The target was a phage Mu protein F-like protein, and the sequence used may represent just one domain of it. The binder was a 65-residue minibinder with two helices.

Target sequence: MVKQNKAYWKKRIKQEQKYMERATNIPQLKAYYQQAVDEIQEKIDAEYTRLDKLGFNAKDVKNVDIRRYEQEAKEAVAQADRIRKELGRNARRSDFTDEVNDRLTIYNATMRINRLEYLKSRSALSLVKAGVKVIGKMTAQLFSKYVNEFKRQAGILGRTFQHMGADRIIKHVLAQTDGATFSERVWKNTDELKARLDVLLTNNQIQGNNPDVIARRLRDLVSDQFANQAQYVTERLARTESTRLIGEAQKESYKKYGIKFVKWIAESSACDFCENIAHGGKDGEGVYKLDKVPAYPQHPNCMCSLAAYEE

Starting binder: HRSRNFRRYFREVKKILRKLIDRLVRLQIKFLVFVHNGEFNDETTKVAEEIFEVLEEIEFELELI

Predicted starting complex, target first:
Amino acid sequence: MVKQNKAYWKKRIKQEQKYMERATNIPQLKAYYQQAVDEIQEKIDAEYTRLDKLGFNAKDVKNVDIRRYEQEAKEAVAQADRIRKELGRNARRSDFTDEVNDRLTIYNATMRINRLEYLKSRSALSLVKAGVKVIGKMTAQLFSKYVNEFKRQAGILGRTFQHMGADRIIKHVLAQTDGATFSERVWKNTDELKARLDVLLTNNQIQGNNPDVIARRLRDLVSDQFANQAQYVTERLARTESTRLIGEAQKESYKKYGIKFVKWIAESSACDFCENIAHGGKDGEGVYKLDKVPAYPQHPNCMCSLAAYEE
Amino acid sequence: HRSRNFRRYFREVKKILRKLIDRLVRLQIKFLVFVHNGEFNDETTKVAEEIFEVLEEIEFELELI
Repeated sequence: MVKQNKAYWKKRIKQEQKYMERATNIPQLKAYYQQAVDEIQEKIDAEYTRLDKLGFNAKDVKNVDIRRYEQEAKEAVAQADRIRKELGRNARRSDFTDEVNDRLTIYNATMRINRLEYLKSRSALSLVKAGVKVIGKMTAQLFSKYVNEFKRQAGILGRTFQHMGADRIIKHVLAQTDGATFSERVWKNTDELKARLDVLLTNNQIQGNNPDVIARRLRDLVSDQFANQAQYVTERLARTESTRLIGEAQKESYKKYGIKFVKWIAESSACDFCENIAHGGKDGEGVYKLDKVPAYPQHPNCMCSLAAYEE
Repeated sequence: HRSRNFRRYFREVKKILRKLIDRLVRLQIKFLVFVHNGEFNDETTKVAEEIFEVLEEIEFELELI
């Protein structure tokens, strides 16, 4: 390693801070929830504005969606068709599992419920689809961040990068923090976002007399209140998990290469707690034995990191 | 007639999706390791096929919602 004098650390700290700000960002996740918002806004328009332009009034709208029912229950319809062909009779509830029948009951209720309940159901689907996309993208990104950090540390330490097995990477990506994996947190966020959206749709559909006024109000509330919250909770999770995976790669690298001491590098806008860690340890310089360094990250949105320290 | 069946059904669909997605995460990481290591053998192909099968199962469950 290069001699670690005062000039080294001044440069190193700045480089690590800049690196962590860039490396903990997954900007692509924003688009998935924006796509869900766009879909929800399109459904609002379709249920209120498009039907008015076709000459339907509010009471007729309840019954217009029955044709969409068959397309959205495609697999259940195919099962019913198979029963008809094989048994020469119409399908019955006894021909399906309890799970399928419960879903068909929900689907039928959705198609017969007023415009509000239909929007709640279709909005839930859009949020679930966004959650699936978020998990898939985070998996690829967390993998990349872990492997790239392992390579980066080998380069910094002047060592040869060695392959990691899939089982170790899976263990780190799917590790529980505070009792939940990152994918479980995506589902928790999805449930919370759905609950908030349902309240928003319910509370604001009743106030307008004109379908166009109701649709515009709902679209505005979705874009202003819901979209900003969805983006924030997703960005927080992405940053927190990225920092965790980078930290795991750092610690595994230091163990592999026999590094005994590490320096805690607080992010440029660190909270008081993380800043105190950076000024603790040996001689108040944030230096700790590798097996004694505080847990990392310390909180959501943390972007602190470690660096190898040579006595 | 209440939404009680809807809440139970939605809960069960979420359980199924969570299991499929956890399996997808594991398969995706295995595949990414193969790609990173430059390993393009029969096992790599099998993992890729399993990923597509799981994706189709996820799409089916999403359409049922």

The site was a long, mostly helical surface. One target helix supplied Leu125, Val128, Val132, Ile135, Thr139 and Phe143, with Ile170, Leu174 and Trp187 alongside and charged residues such as Asp191 and Lys194 toward one end. The binder laid its first helix along this surface. All structures and outcomes here were model predictions, and none was tested experimentally.

Each round mutated the parent sequence, meaning the best design up to that point. Mutated positions always belong to the binder, and the residues they touch belong to the target.

## Round 1: positions 8, 16, 17 and 60

The mutations were Arg8→Lys, Ile16→Leu, Leu17→Ala and Phe60→His. Leu17, in the first helix, grazed the target's Val128, while the other three had no steady contact.

By the model, this variant was far less likely to bind, and the parent stayed. It could not be placed on the target with confidence. Losing hydrophobic bulk at position 17 or disturbing the binder's own fold may have mattered, but the sparse contacts did not explain so large a drop.

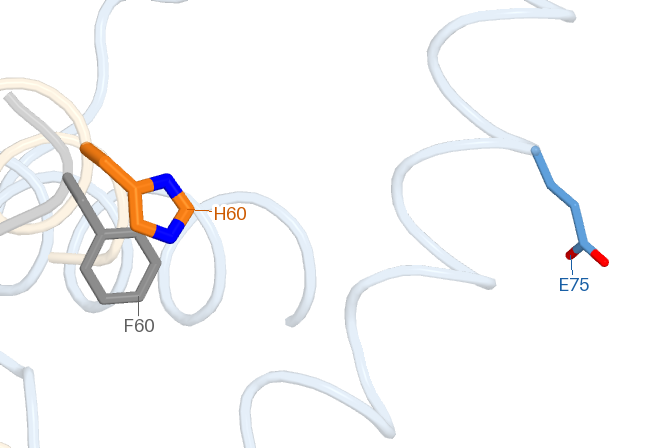
Phe60→His is shown with target Glu75; in the close-ups, the old side chain is gray, the new one orange and target residues blue. Throughout, dashed lines are the polar contacts of just the one model drawn; the text follows the consensus of the predictions, so the two can differ.

## Round 2: position 28

Gln28→Lys changed a first-helix residue that hydrogen-bonded to the backbone of the target's Gly136 and packed against Thr139.

The modelled interaction became much weaker, so the mutation was dropped. No reliable binding pose emerged. Lysine is longer than glutamine and carries a charge, and this spot close against the target helix may have suited a neutral amide better.

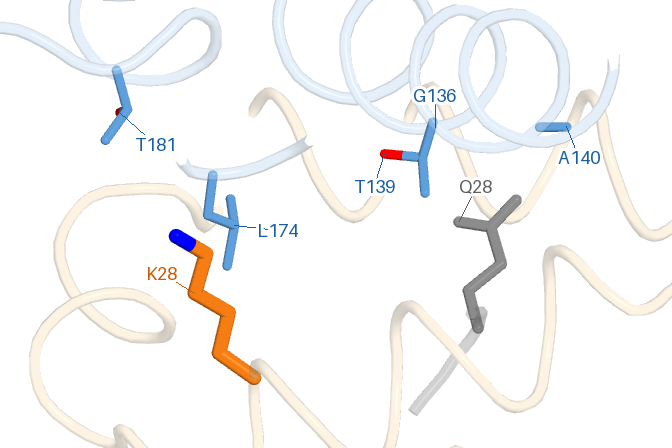
Gln28→Lys is overlaid on the earlier design's pose, near target Gly136, Thr139 and Ala140.

## Round 3: positions 28, 36, 58 and 60

Gln28→Asp came with His36→Phe, Ile58→Val and Phe60→Glu. Gln28 had its contacts with Gly136 and Thr139, and His36 brushed the target's Phe143, Val147, Lys151 and Phe161. The two second-helix residues made no lasting contact.

This set was expected to hurt badly and was discarded. Again the binder's placement was uncertain. Aspartate is short, charged and unable to donate glutamine's hydrogen bond, making it a plausible cause, though the other mutations could have contributed.

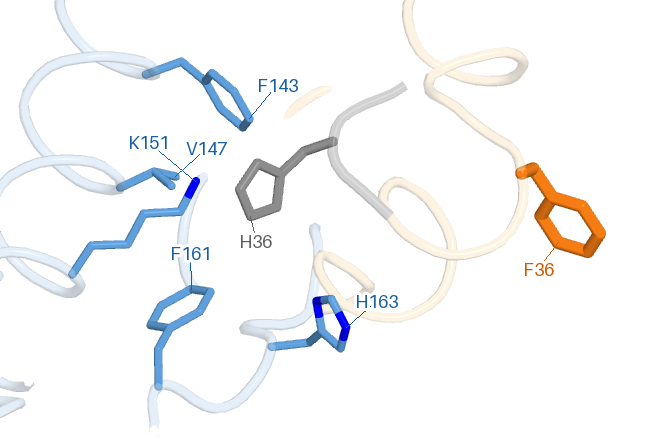
His36→Phe is overlaid on the earlier design's pose, with target Phe143, Val147, Lys151 and Phe161.

## Round 4: position 29

Ile29→Leu altered a first-helix residue packed among the target's Thr139, Ile169, Ile170 and Val173.

The modelled interaction got stronger, and this became the parent sequence. Leu29 gave up Ile169 but reached Phe143 and Leu174, keeping the other contacts. The binder's His36 also settled against Phe143, although Val25 lost Thr139 and Leu174, and Arg26 lost Ile170. Leucine branches farther from the backbone than isoleucine, which probably fitted this hydrophobic pocket better, and it also favors helices more.

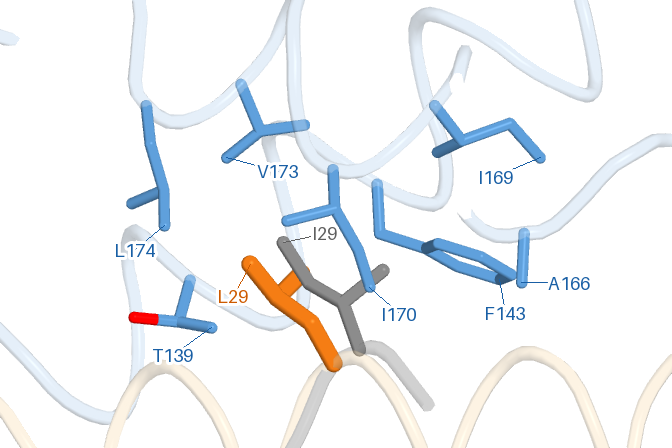
Ile29→Leu is shown among target Thr139, Phe143, Ile169, Ile170, Val173 and Leu174.

## Round 5: positions 2, 7, 10 and 25

This round combined Arg2→His, Arg7→Glu, Phe10→Tyr and Val25→Ile. Arg2, in the N-terminal loop, sat near the like-charged Arg67 of the target. In the first helix, Arg7 had no steady partner, Phe10 packed on Ala124 and Lys194, and Val25 now lay against Phe182.

The combination was expected to help, and all four mutations were carried forward. His2 only grazed Ile66, Glu7 formed a salt bridge with Lys194, Tyr10 added Leu125 and Val128, and Ile25 packed on Ile135 and Leu174. The binder's Leu64 also gained a backbone hydrogen bond to Arg122. Better charge matching and broader packing were both reasonable explanations, but no single mutation could be credited.

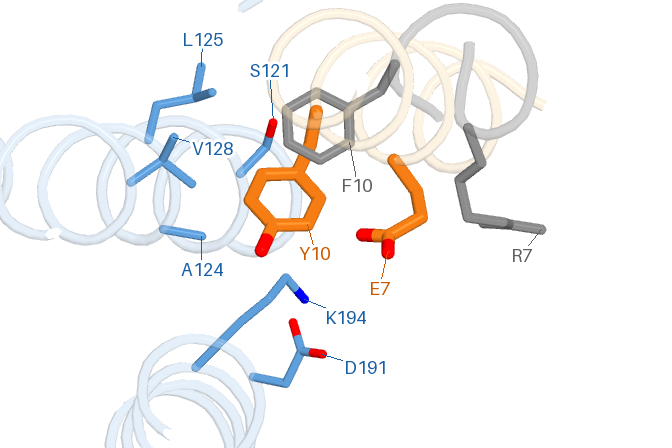
Phe10→Tyr and Arg7→Glu are shown with target Ala124, Leu125, Val128 and Lys194.

## Round 6: positions 10 and 16

Tyr10→Lys was paired with Ile16→Asn. The tyrosine had covered Ala124, Leu125, Val128 and Lys194, whereas Ile16 had no regular target contact.

Binding became less likely by the model, and the parent was retained. Lys10 found no steady partner, and Asn16 barely reached Arg84. The binder shifted, and its Phe6 came off Glu117 and Tyr118. Polar contacts appeared at Asp191, Ser183 and the Gly136 backbone, but apparently did not compensate. A flexible positive side chain was probably a poor replacement for a ring on a greasy patch beside Lys194.

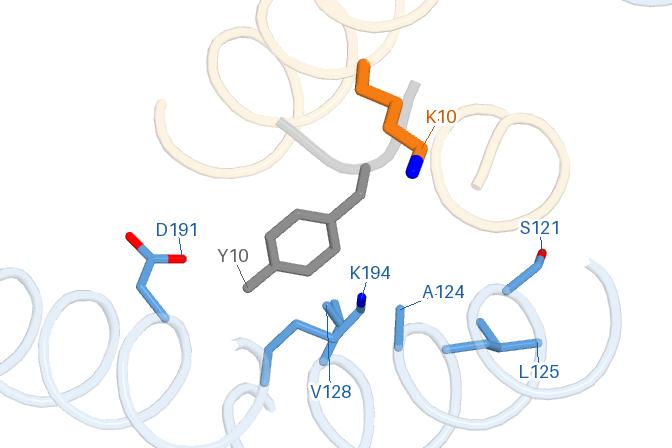
Tyr10→Lys is shown with target Ala124, Leu125, Val128 and Lys194.

## Round 7: positions 29 and 56

The mutations were Leu29→Met and Glu56→Arg. Leu29 filled the pocket formed by Thr139, Phe143, Ile170, Val173 and Leu174, and Glu56, in the second helix, had no steady target contact.

The pair was expected to hurt and was not kept. Met29 traded Leu174 for Ile169, while Arg56 stayed out of contact. The binder also lost His36's packing on Phe143 and Leu64's hydrogen bond to Arg122. Like the original isoleucine, methionine missed Leu174, suggesting that shape mattered as well as hydrophobicity, though the charge reversal at 56 was not tested separately.

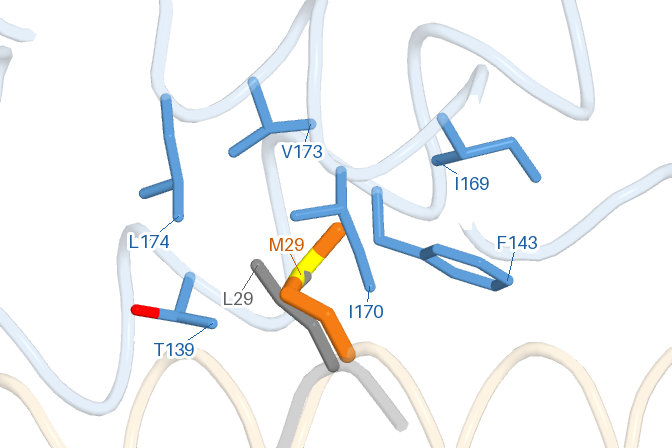
Leu29→Met is shown among target Thr139, Phe143, Ile169, Ile170, Val173 and Leu174.

## Round 8: positions 6, 10, 53 and 60

Phe6→Leu and Tyr10→Ser were made together with Glu53→Asp and Phe60→Ser. Phe6 packed on Glu117 and Tyr118 and had a backbone hydrogen bond with Ser121. Tyr10 lay on the patch around Leu125, and the other two had no steady contacts.

The modelled interaction weakened, leaving the parent in place. Leu6 merely brushed Ser121, and none of the other new residues held a contact. The pose moved, breaking Glu7's salt bridge with Lys194 and pulling the binder's Tyr9 and Val13 off Leu125. As in round 6, removing aromatic bulk seemed to loosen this end of the helix.

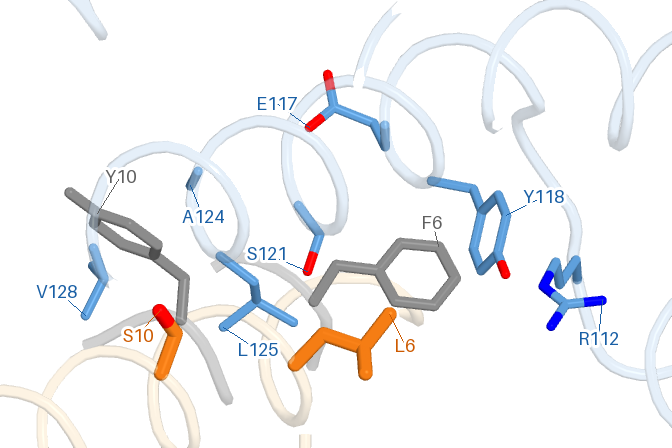
Phe6→Leu and Tyr10→Ser are shown with target Glu117, Tyr118, Ser121, Ala124, Leu125 and Val128.

## Round 9: positions 10, 32, 58 and 60

This variant carried Tyr10→Phe, Leu32→Tyr, Ile58→Leu and Phe60→Met. Tyr10 sat on its usual patch, Leu32 packed on Ala140 and Phe143, Ile58 grazed Val132, and Phe60 had no steady partner.

Predicted binding was about the same, so the parent stayed. Phe10 kept all the tyrosine's packing, suggesting that the ring mattered more than the hydroxyl. Tyr32 added Thr139, Leu58 packed on Val132, and Met60 remained out of contact. These gains may have been offset as Ile25 lost Leu174, Gln28 lost Thr139 and His36 lost Phe143.

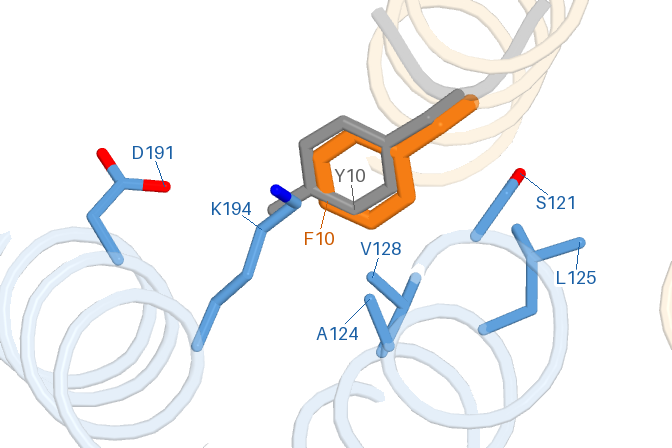
Tyr10→Phe is shown with target Ala124, Leu125, Val128 and Lys194.

## Round 10: position 32

Leu32→Phe was made alone, replacing the leucine that rested on Ala140 and Phe143.

It was expected neither to help nor to hurt, and was not adopted. Phe32 added Thr139, but Gln28 and His36 again lost their packing on Thr139 and Phe143. With either ring, the extra bulk appeared simply to take over surface from neighboring binder residues.

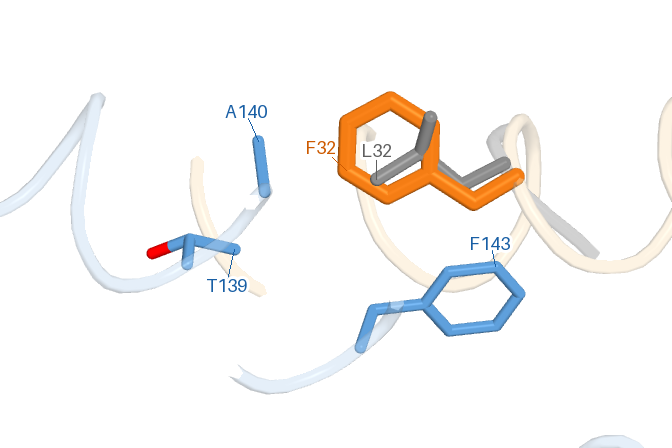
Leu32→Phe is shown with target Thr139, Ala140 and Phe143.

## Round 11: positions 6, 28, 57 and 60

The mutations were Phe6→Tyr, Gln28→Leu, Glu57→Gln and Phe60→Asp. Phe6 contacted Glu117, Tyr118 and Ser121, and in this parent Gln28 only packed on Thr139. Neither second-helix residue steadily touched the target.

The model made this variant much less likely to bind, and it was set aside. Tyr6 packed on Glu117 and Ser121 but not Tyr118, Leu28 kept Thr139, and Gln57 and Asp60 found no partners. The binder's Tyr10 lost Leu125, and Leu17 lost Val132. These modest changes hardly accounted for the drop. Suspicion fell on position 28, since lysine, aspartate and leucine there had each accompanied a large predicted loss, although only lysine was tested alone.

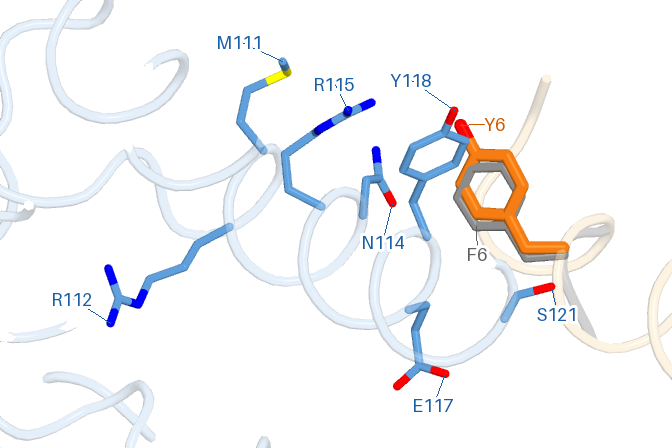
Phe6→Tyr is shown near target Asn114, Glu117, Tyr118 and Ser121.

## Round 12: positions 24 and 25

Leu24→Tyr and Ile25→Thr changed neighbors in the middle of the first helix. Leu24 had no steady target contact, and Ile25 packed on Ile135 and Leu174.

The modelled interaction grew stronger, and both mutations entered the parent sequence. Tyr24 lightly touched Gly136, and Thr25 packed on Thr139 in place of the isoleucine's partners. A smaller, partly polar residue may have sat more comfortably there, but the contacts offered no clear explanation, and the two mutations were never separated.

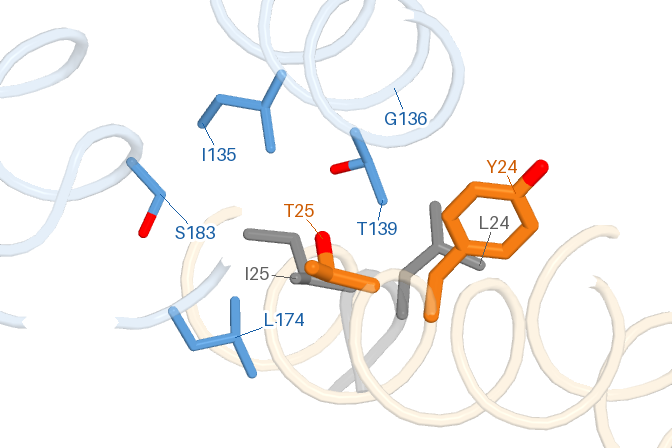
Ile25→Thr and Leu24→Tyr are shown with target Ile135, Gly136, Thr139 and Leu174.

## Round 13: position 21

Ile21→Gln replaced a first-helix residue packed on the target's Val132 and Ile135.

This mutation was expected to hurt, so isoleucine stayed. Gln21 kept Ile135 but lost Val132. The likely cost was placing a polar amide against hydrophobic side chains that offered it no hydrogen bond.

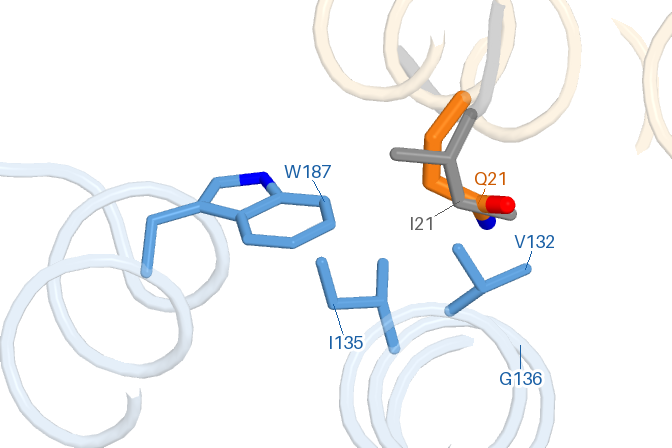
Ile21→Gln is shown with target Val132, Ile135 and Trp187, with the old binder overlaid on the new pose.

## Round 14: position 6

Phe6→Tyr was now made alone. The phenylalanine packed on Glu117 and Tyr118, with a backbone hydrogen bond to Ser121.

The modelled interaction was essentially unchanged, and the parent was kept. Tyr6 preserved these contacts, although the binder's distant Asn37 lost its hydrogen bond to His163. Either ring seemed acceptable, which suggested that the loss in round 11 came from the accompanying mutations.

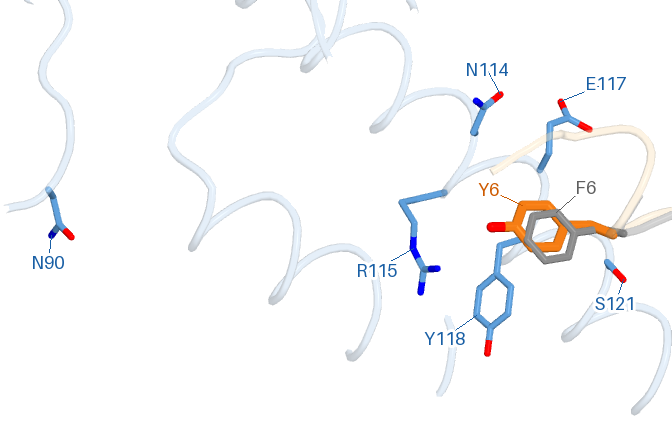
Phe6→Tyr is shown with target Glu117, Tyr118 and Ser121.

## The resulting design and what the target favored

The best design came from round 12 and carried Arg2→His, Arg7→Glu, Phe10→Tyr, Leu24→Tyr, Ile25→Thr and Ile29→Leu. By the model, it was far more likely to bind than the starting binder, and its interface was predicted with confidence.

Final binder: HHSRNFERYYREVKKILRKLIDRYTRLQLKFLVFVHNGEFNDETTKVAEEIFEVLEEIEFELELI

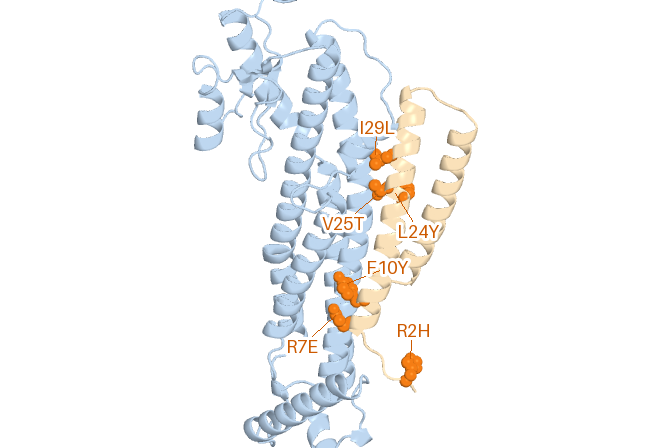
The final complex is shown with the target pale blue, the binder pale orange and the side chains that differ from the start as orange spheres.

The predictions favored a long first helix gripping the target at several points. Near its start, they favored Phe or Tyr at position 6 against Glu117 and Tyr118, and at position 10 over Leu125 and Val128. Farther along, they favored hydrophobic Ile21 on Val132 and Ile135, neutral Gln28 beside Thr139, and Leu29 in the pocket between Phe143 and Leu174. Tyr24 with Thr25 was favored as a pair, and leucine was enough at 32.

The best model also matched charges, with the binder's Glu7 facing Lys194 and its Lys14 facing Asp191. His36 and Asn37 held the far end at Phe143 and His163, and Leu62 and Ile65 added packing on Lys129, although none of these was tested alone.

The predictions argued most clearly against lysine at 28 and glutamine at 21. With less certainty, because other mutations came along, they also disfavored other replacements of Gln28, methionine at 29, and removing the aromatic rings at 6 and 10.